A tryptophan on one of the target's helices, with a tyrosine a turn away, marks the site covered by this 70-residue minibinder. The target is a molybdate transport system regulatory protein from Bacteroidota, or possibly one domain of it.

Target sequence: MKKSTVKLKSKLWIEINGIKCFGPGPCTLLELIEETGSISQAAKKMNMSYKKAWEIVSRLNDVTGHQFVLSNTGGEHGGGSHISDKAKEMIRNYQHLQERLQGFLEREEGFIDI

Starting binder: NAEVFLAMAELLEEVEKAISKIGNEEEIREVEKAMDKATIEYMKDRSFEGAKKKFEEVKKILREILKKNQ

A model of the two together, with the target as the first chain:
Amino acid sequence: MKKSTVKLKSKLWIEINGIKCFGPGPCTLLELIEETGSISQAAKKMNMSYKKAWEIVSRLNDVTGHQFVLSNTGGEHGGGSHISDKAKEMIRNYQHLQERLQGFLEREEGFIDI
Amino acid sequence: NAEVFLAMAELLEEVEKAISKIGNEEEIREVEKAMDKATIEYMKDRSFEGAKKKFEEVKKILREILKKNQ
Repeated sequence: MKKSTVKLKSKLWIEINGIKCFGPGPCTLLELIEETGSISQAAKKMNMSYKKAWEIVSRLNDVTGHQFVLSNTGGEHGGGSHISDKAKEMIRNYQHLQERLQGFLEREEGFIDI
Repeated sequence: NAEVFLAMAELLEEVEKAISKIGNEEEIREVEKAMDKATIEYMKDRSFEGAKKKFEEVKKILREILKKNQ
């Protein structure tokens, strides 16, 4: 007999000292900053205001004590920005945790029998 | 400093609104790069005075672009 298809969904975010600071939005924003070299271009790609993007990065810096976005020092390209090694590490760790969480949820989909 | 953070947020909203009036993509990118520099400088040492020079550059670029487009 055919059974309904069940998909389990979740949201994962990171709180540091009780402050929500990292999740799908901040992760995507940082990846786009690295890809585009620009906070403004990254925000546009997410349909997010510049102010909101700035607030996300500022909160990360404040909560962690690390700089997540840096100015480029390469003069011949006229500036721009990139993400720090700490930011890259956070992205990798977050994505790894998301992968493991998704795998667990997929194994548990049979728990919901409709 | 909470006052400086709020002042920065208000300034960024004003700049973003002014950018929406610019039709030239290269001019928009120029303002955006200057804005990135100013905000990154502020985030680095949390001093509005340290970032103030960079924000005056943003305002200067905006004034020249808007004047040219009259």

All structures here are computed, and every verdict on binding is a prediction drawn from a modelled interface, not a measurement.

At the start, the binder's first two helices lie against the target's W54 and Y50. Each candidate is built on, and compared with, the best design so far, called the parent.

What does F5L+E13Y+D36M do to the starting binder?

It is predicted to be severely damaging. On helix 1, F5 had covered the target's W54, E55 and S58, and E13 had formed a salt bridge with target K51; neither replacement keeps a steady contact. On helix 2, M36 cannot make the aspartate's hydrogen bonds to the target's I39 backbone and Y50. The binder adopts another pose, with M36 against target W54 and V69.

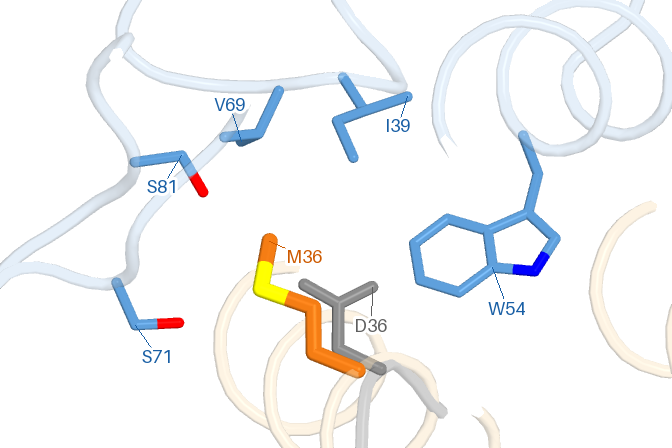
D36M near target I39, W54 and V69, with the old binder laid onto the new pose, the old side chain gray, the new one orange and target residues blue. In every panel, a dashed line is a polar contact in that particular model; only those that persist from model to model count as bonds in the text.

How does L12W+E16M fare on helix 1?

This pair is predicted to be damaging. L12 touches both target Y50 and W54, whereas the tryptophan reaches only Y50, and M16 gives up the glutamate's hydrogen bond to the Y50 backbone. Binder M8 also leaves W54, and binder E10 replaces E13 as the partner of target K51, suggesting that the helix shifts.

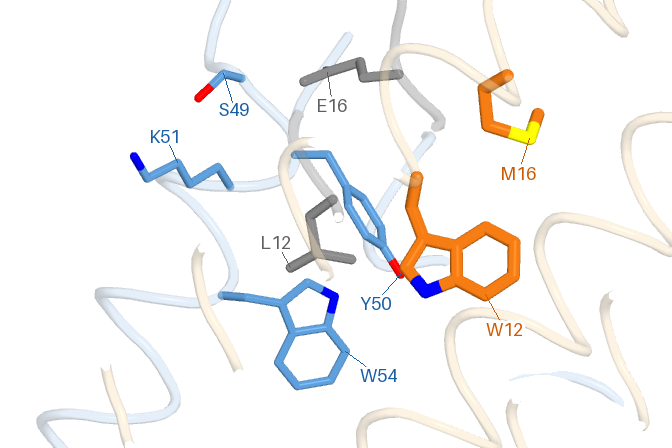
L12W and E16M beside target S49, Y50, K51 and W54.

What about E16Q+E32K+M43H?

The candidate is predicted to be highly damaging, and no reliable pose emerges. In the parent, E16 bonds to the backbone of target Y50, E32 pairs with target K44, and M43 rests on target W54, V57 and S58. Setting lysine against lysine is a plausible liability, though the three effects cannot be separated.

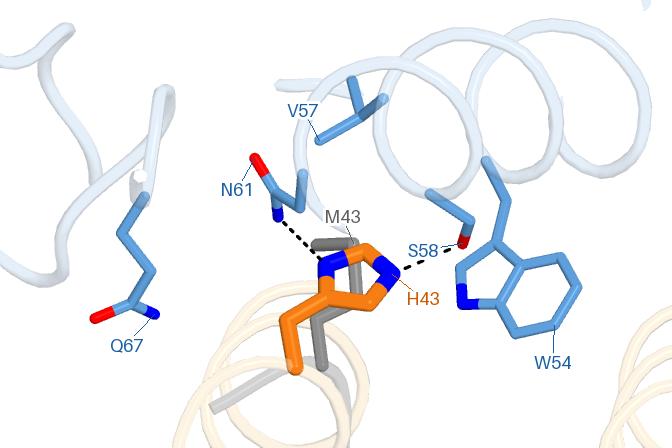
M43H with target W54, V57, S58, N61 and Q67.

What comes of E16Y+D36I+I40F?

These substitutions are predicted to be damaging, and the binder sits differently. Y16 meets target K51 in place of S49 and Y50. I36 takes over the target's V69, L70 and S71 from binder position 40, while F40 lies against target Q67. The new contacts apparently fail to repay the lost hydrogen bonds and original packing.

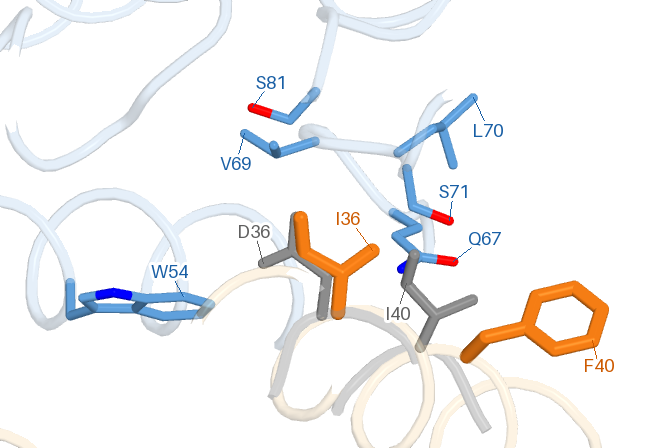
D36I and I40F near target Q67, V69, L70 and S71, with the old binder laid onto the new pose.

How does helix 2 take E32M+M35F+M43K?

The combination is predicted to be severely damaging, and the binder cannot be placed with confidence. M32 cannot reproduce the glutamate's polar bonds to target S40, Q41 and K44. F35 brings a rigid ring where methionine met target Y50, and K43 puts a charge where methionine covered target W54 and V57. Any of these could contribute.

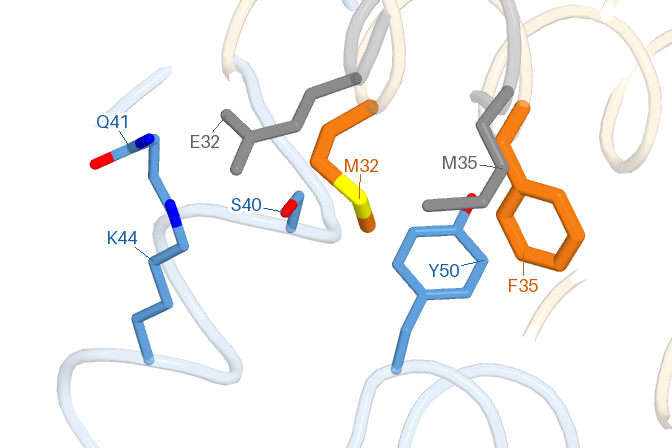
E32M and M35F near target S40, Q41, K44 and Y50, with the candidate laid onto the parent's pose.

What happens with F5D+M35L?

This candidate is predicted to be advantageous and becomes the parent. D5 still touches target W54 but drops the phenylalanine's contacts with target E55 and S58, while L35 stays against target Y50. Leucine, being less flexible than methionine, may settle there at lower cost, but the contacts do not explain the gain.

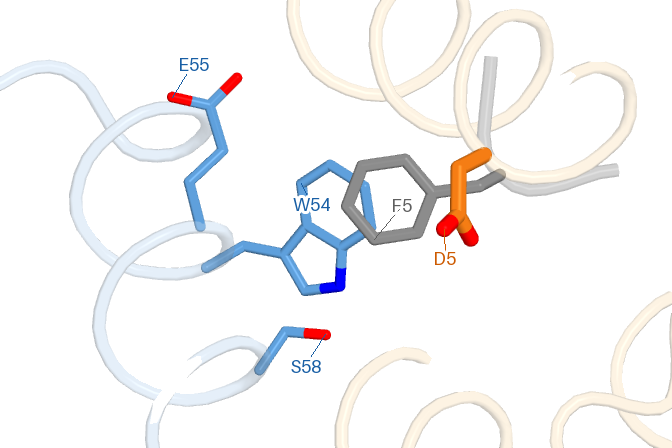
F5D beside target W54, E55 and S58.

Where does M8V+K33R+R46K lead?

It is predicted to be advantageous, and all three substitutions are carried forward. The smaller V8 still reaches target W54. K46, in a binder loop, keeps the hydrogen bond to target S58 and the salt bridge with target D62. R33 loses a hydrogen bond to the target's G78 backbone and only grazes its H77 and G79. No new bond accounts for the improvement.

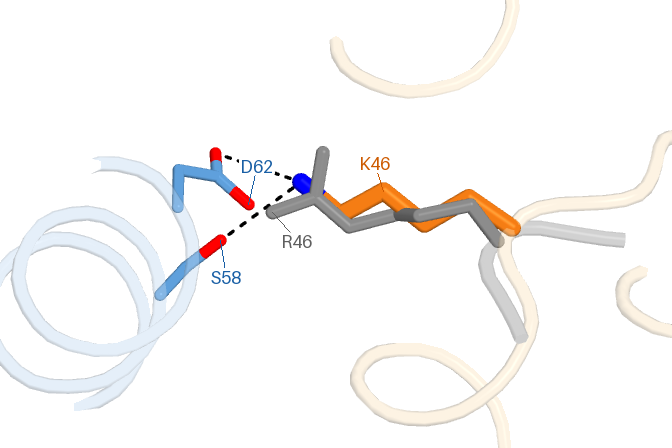
R46K with target S58 and D62.

What is the effect of E16Q+R33E+L35V?

The set is predicted to be damaging. E33 gains a hydrogen bond to the target's G80 backbone, but Q16 loses the one to the target's Y50 backbone, along with contact with S49. V35 still meets Y50, though the shorter side chain may fit less snugly and is less suited to a helix.

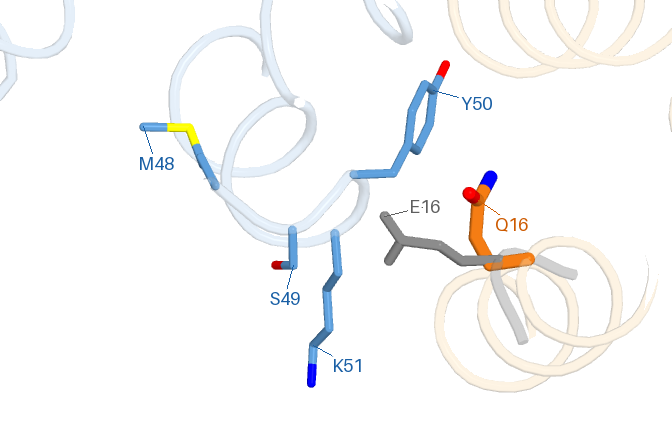
E16Q among target M48, S49, Y50 and K51.

And E16N+I40V+Y42F?

Together they are predicted to be strongly damaging. N16 makes no lasting contact, and V40 keeps target V69 and L70 but loses target I39. F42 stays on target W54. Binder E13 also loses its salt bridge with target K51, so trimming these side chains may loosen the interface more widely.

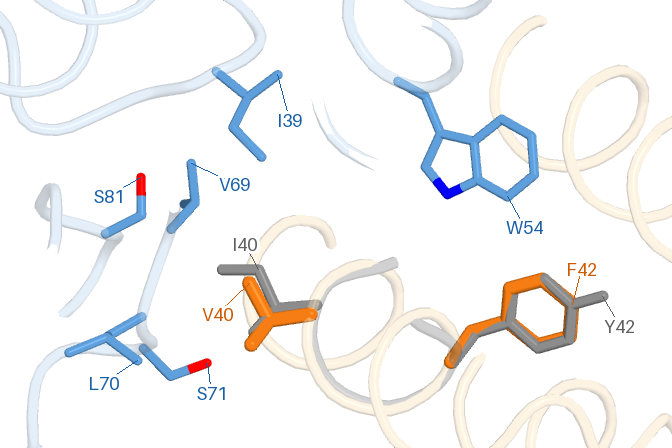
I40V and Y42F near target I39, W54, V69 and L70.

How does V4D+A9G+K44A compare with the parent?

It is predicted to be advantageous and takes over as parent. Position 4 has no steady target contact before or after. G9 now only brushes target K51 and W54, and A44 does the same at target Q67. Binder I40 gains target S71, while binder D36 loses hydrogen bonds to target S38 and S40. Smaller side chains may let the helices seat better, but the contacts leave the cause open.

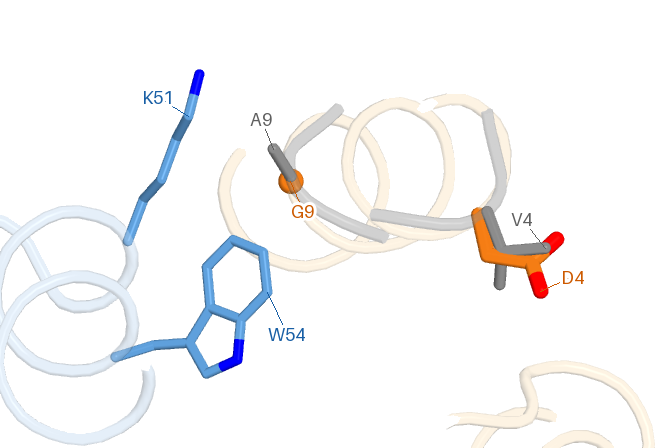
A9G and V4D with target K51 and W54.

What follows from E13D+T39V?

The pair is predicted to be tolerated, with no clear change, so the parent stays. The shorter D13 preserves the salt bridge with target K51. V39, similar in shape to threonine, still lies against target Y50 and W54 without the hydrogen bond to Y50, which suggests that bond is dispensable. Binder I40 loses contact with target I39.

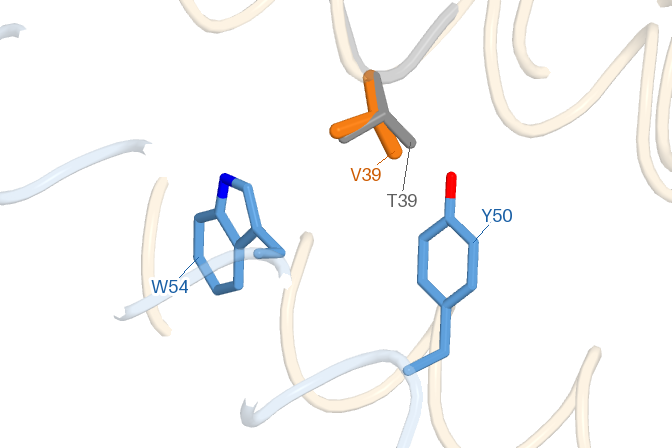
T39V beside target Y50 and W54.

What does G23T+K60Q bring?

It is predicted to be tolerated, leaving things about level, and is not kept. Position 23 lies in a binder loop and position 60 on helix 3. Neither engages the target steadily with the old side chain or the new, which fits the neutral result.

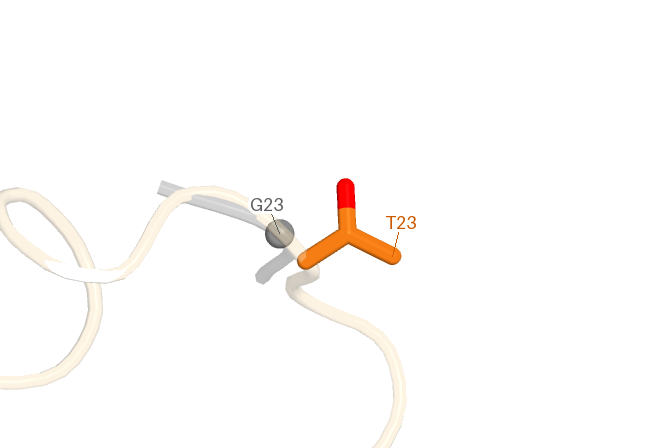
G23T, with no target residue close enough to be drawn.

How does E13D+T39V+A44R turn out?

This candidate is predicted to be tolerated, and the parent is unchanged. D13 and V39 behave as before, and R44 only skims target Q67, as the alanine does. Since A44R is all that distinguishes it from the earlier pair, binder position 44 appears to accept a long, charged side chain as well as a small one.

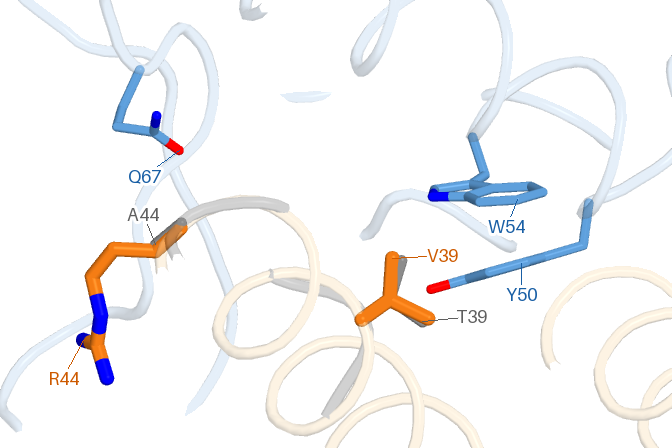
T39V and A44R with target Y50, W54 and Q67.

What happens under D5L+R29S+I40L?

The trio is predicted to be severely damaging. L5 remains on target W54, S29 loses a faint contact with target Q41, and L40 keeps target I39, V69 and S71 but misses L70. Isoleucine's branching may suit that patch better, yet such modest contact changes do not explain so large a drop.

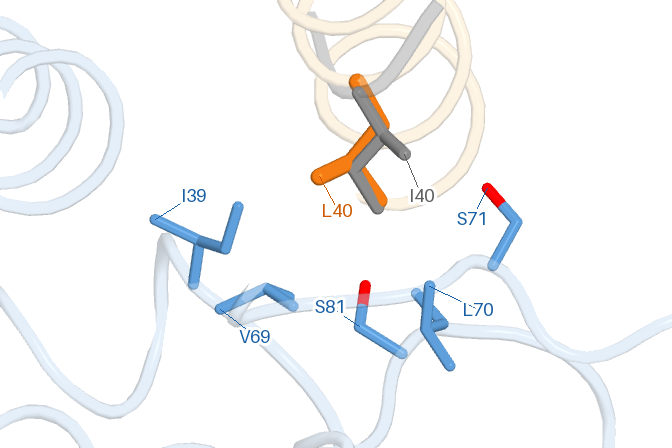
I40L among target I39, V69, L70, S71 and S81.

What about E16A+T39V+K67E?

It is predicted to be tolerated, roughly matching the parent without replacing it. A16 gives up the contacts with target S49 and Y50, including the backbone hydrogen bond. V39 again keeps its packing without a hydrogen bond, and position 67 on helix 3 has no steady contact either way. The glutamate at 16 therefore seems dispensable, at least in this combination.

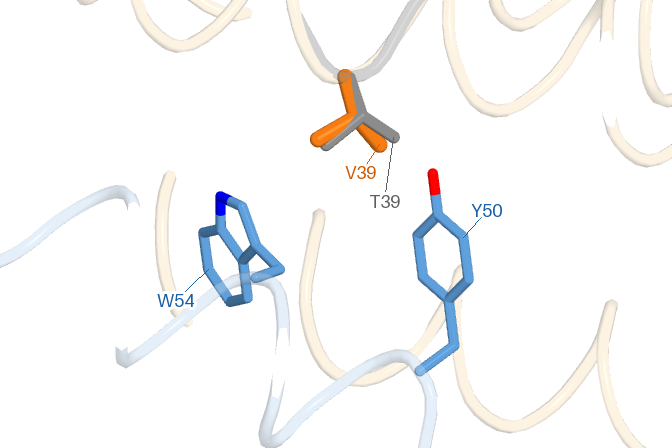
T39V next to target Y50 and W54.

How does E16I+A44G fare?

The pair is predicted to be damaging. I16 touches target Y50 but loses the backbone hydrogen bond and target S49, while G44 stays at the fringe of target Q67. Alanine at 16 shed those contacts without evident cost, so a poor fit of the branched isoleucine, or glycine loosening helix 2, may be the better explanation.

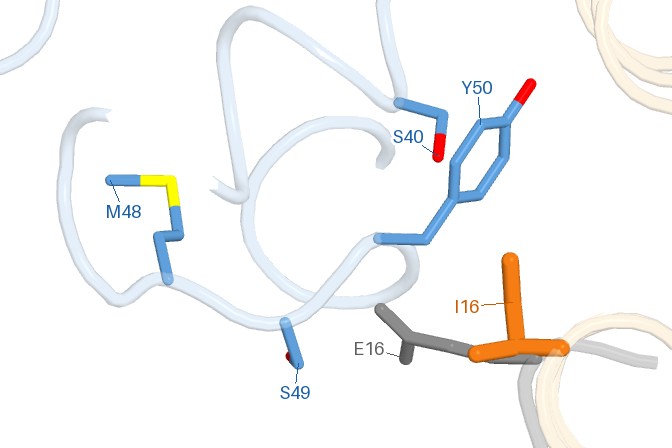
E16I near target S40, M48, S49 and Y50.

Which design is best overall?

It is the one carrying V4D+F5D+M8V+A9G+K33R+M35L+K44A+R46K, which has a confidently modelled interface and is predicted to bind far better than the start.

Final binder: NAEDDLAVGELLEEVEKAISKIGNEEEIREVERALDKATIEYMADKSFEGAKKKFEEVKKILREILKKNQ

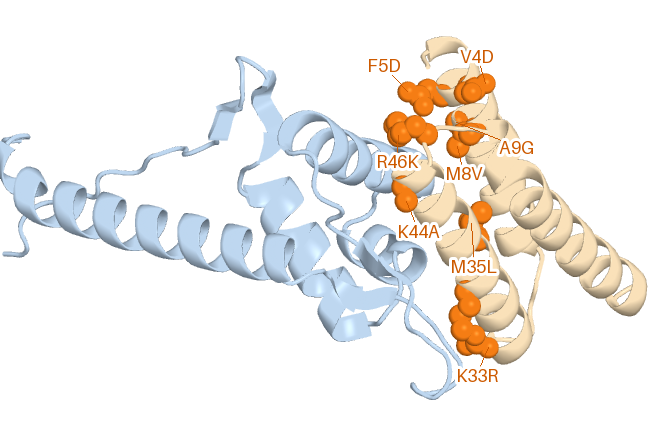
The whole final complex, with the target pale blue, the binder pale orange and side chains that differ from the start as orange spheres.

What does this target want from a binder?

The predictions favor mostly nonpolar cover for its two aromatic residues: binder L12, L35 and T39 on target Y50, and binder V8, L12, T39, Y42 and M43 on target W54, with binder D5 alongside. They also favor isoleucine at 40, against target I39 and the V69 to S71 strand. Around this core, binder D36 hydrogen-bonds to target Y50 and the I39 backbone, acidic residues at binder 13 and 32 meet target K51 and K44, and a basic residue at 46 meets target D62.

Aspartate at 13, valine at 39 and arginine at 44 appear acceptable. At 16, glutamate is retained, and alanine is the only replacement seen in a tolerated candidate. The predictions disfavor candidates that put large aromatics at 12, 35 or 40, remove the acids at 32 or 36, swap I40 even for a close relative, or make 43 polar, although each of these changes came with others. What they favor is leaving those anchors mostly intact while making conservative or size-reducing substitutions around them.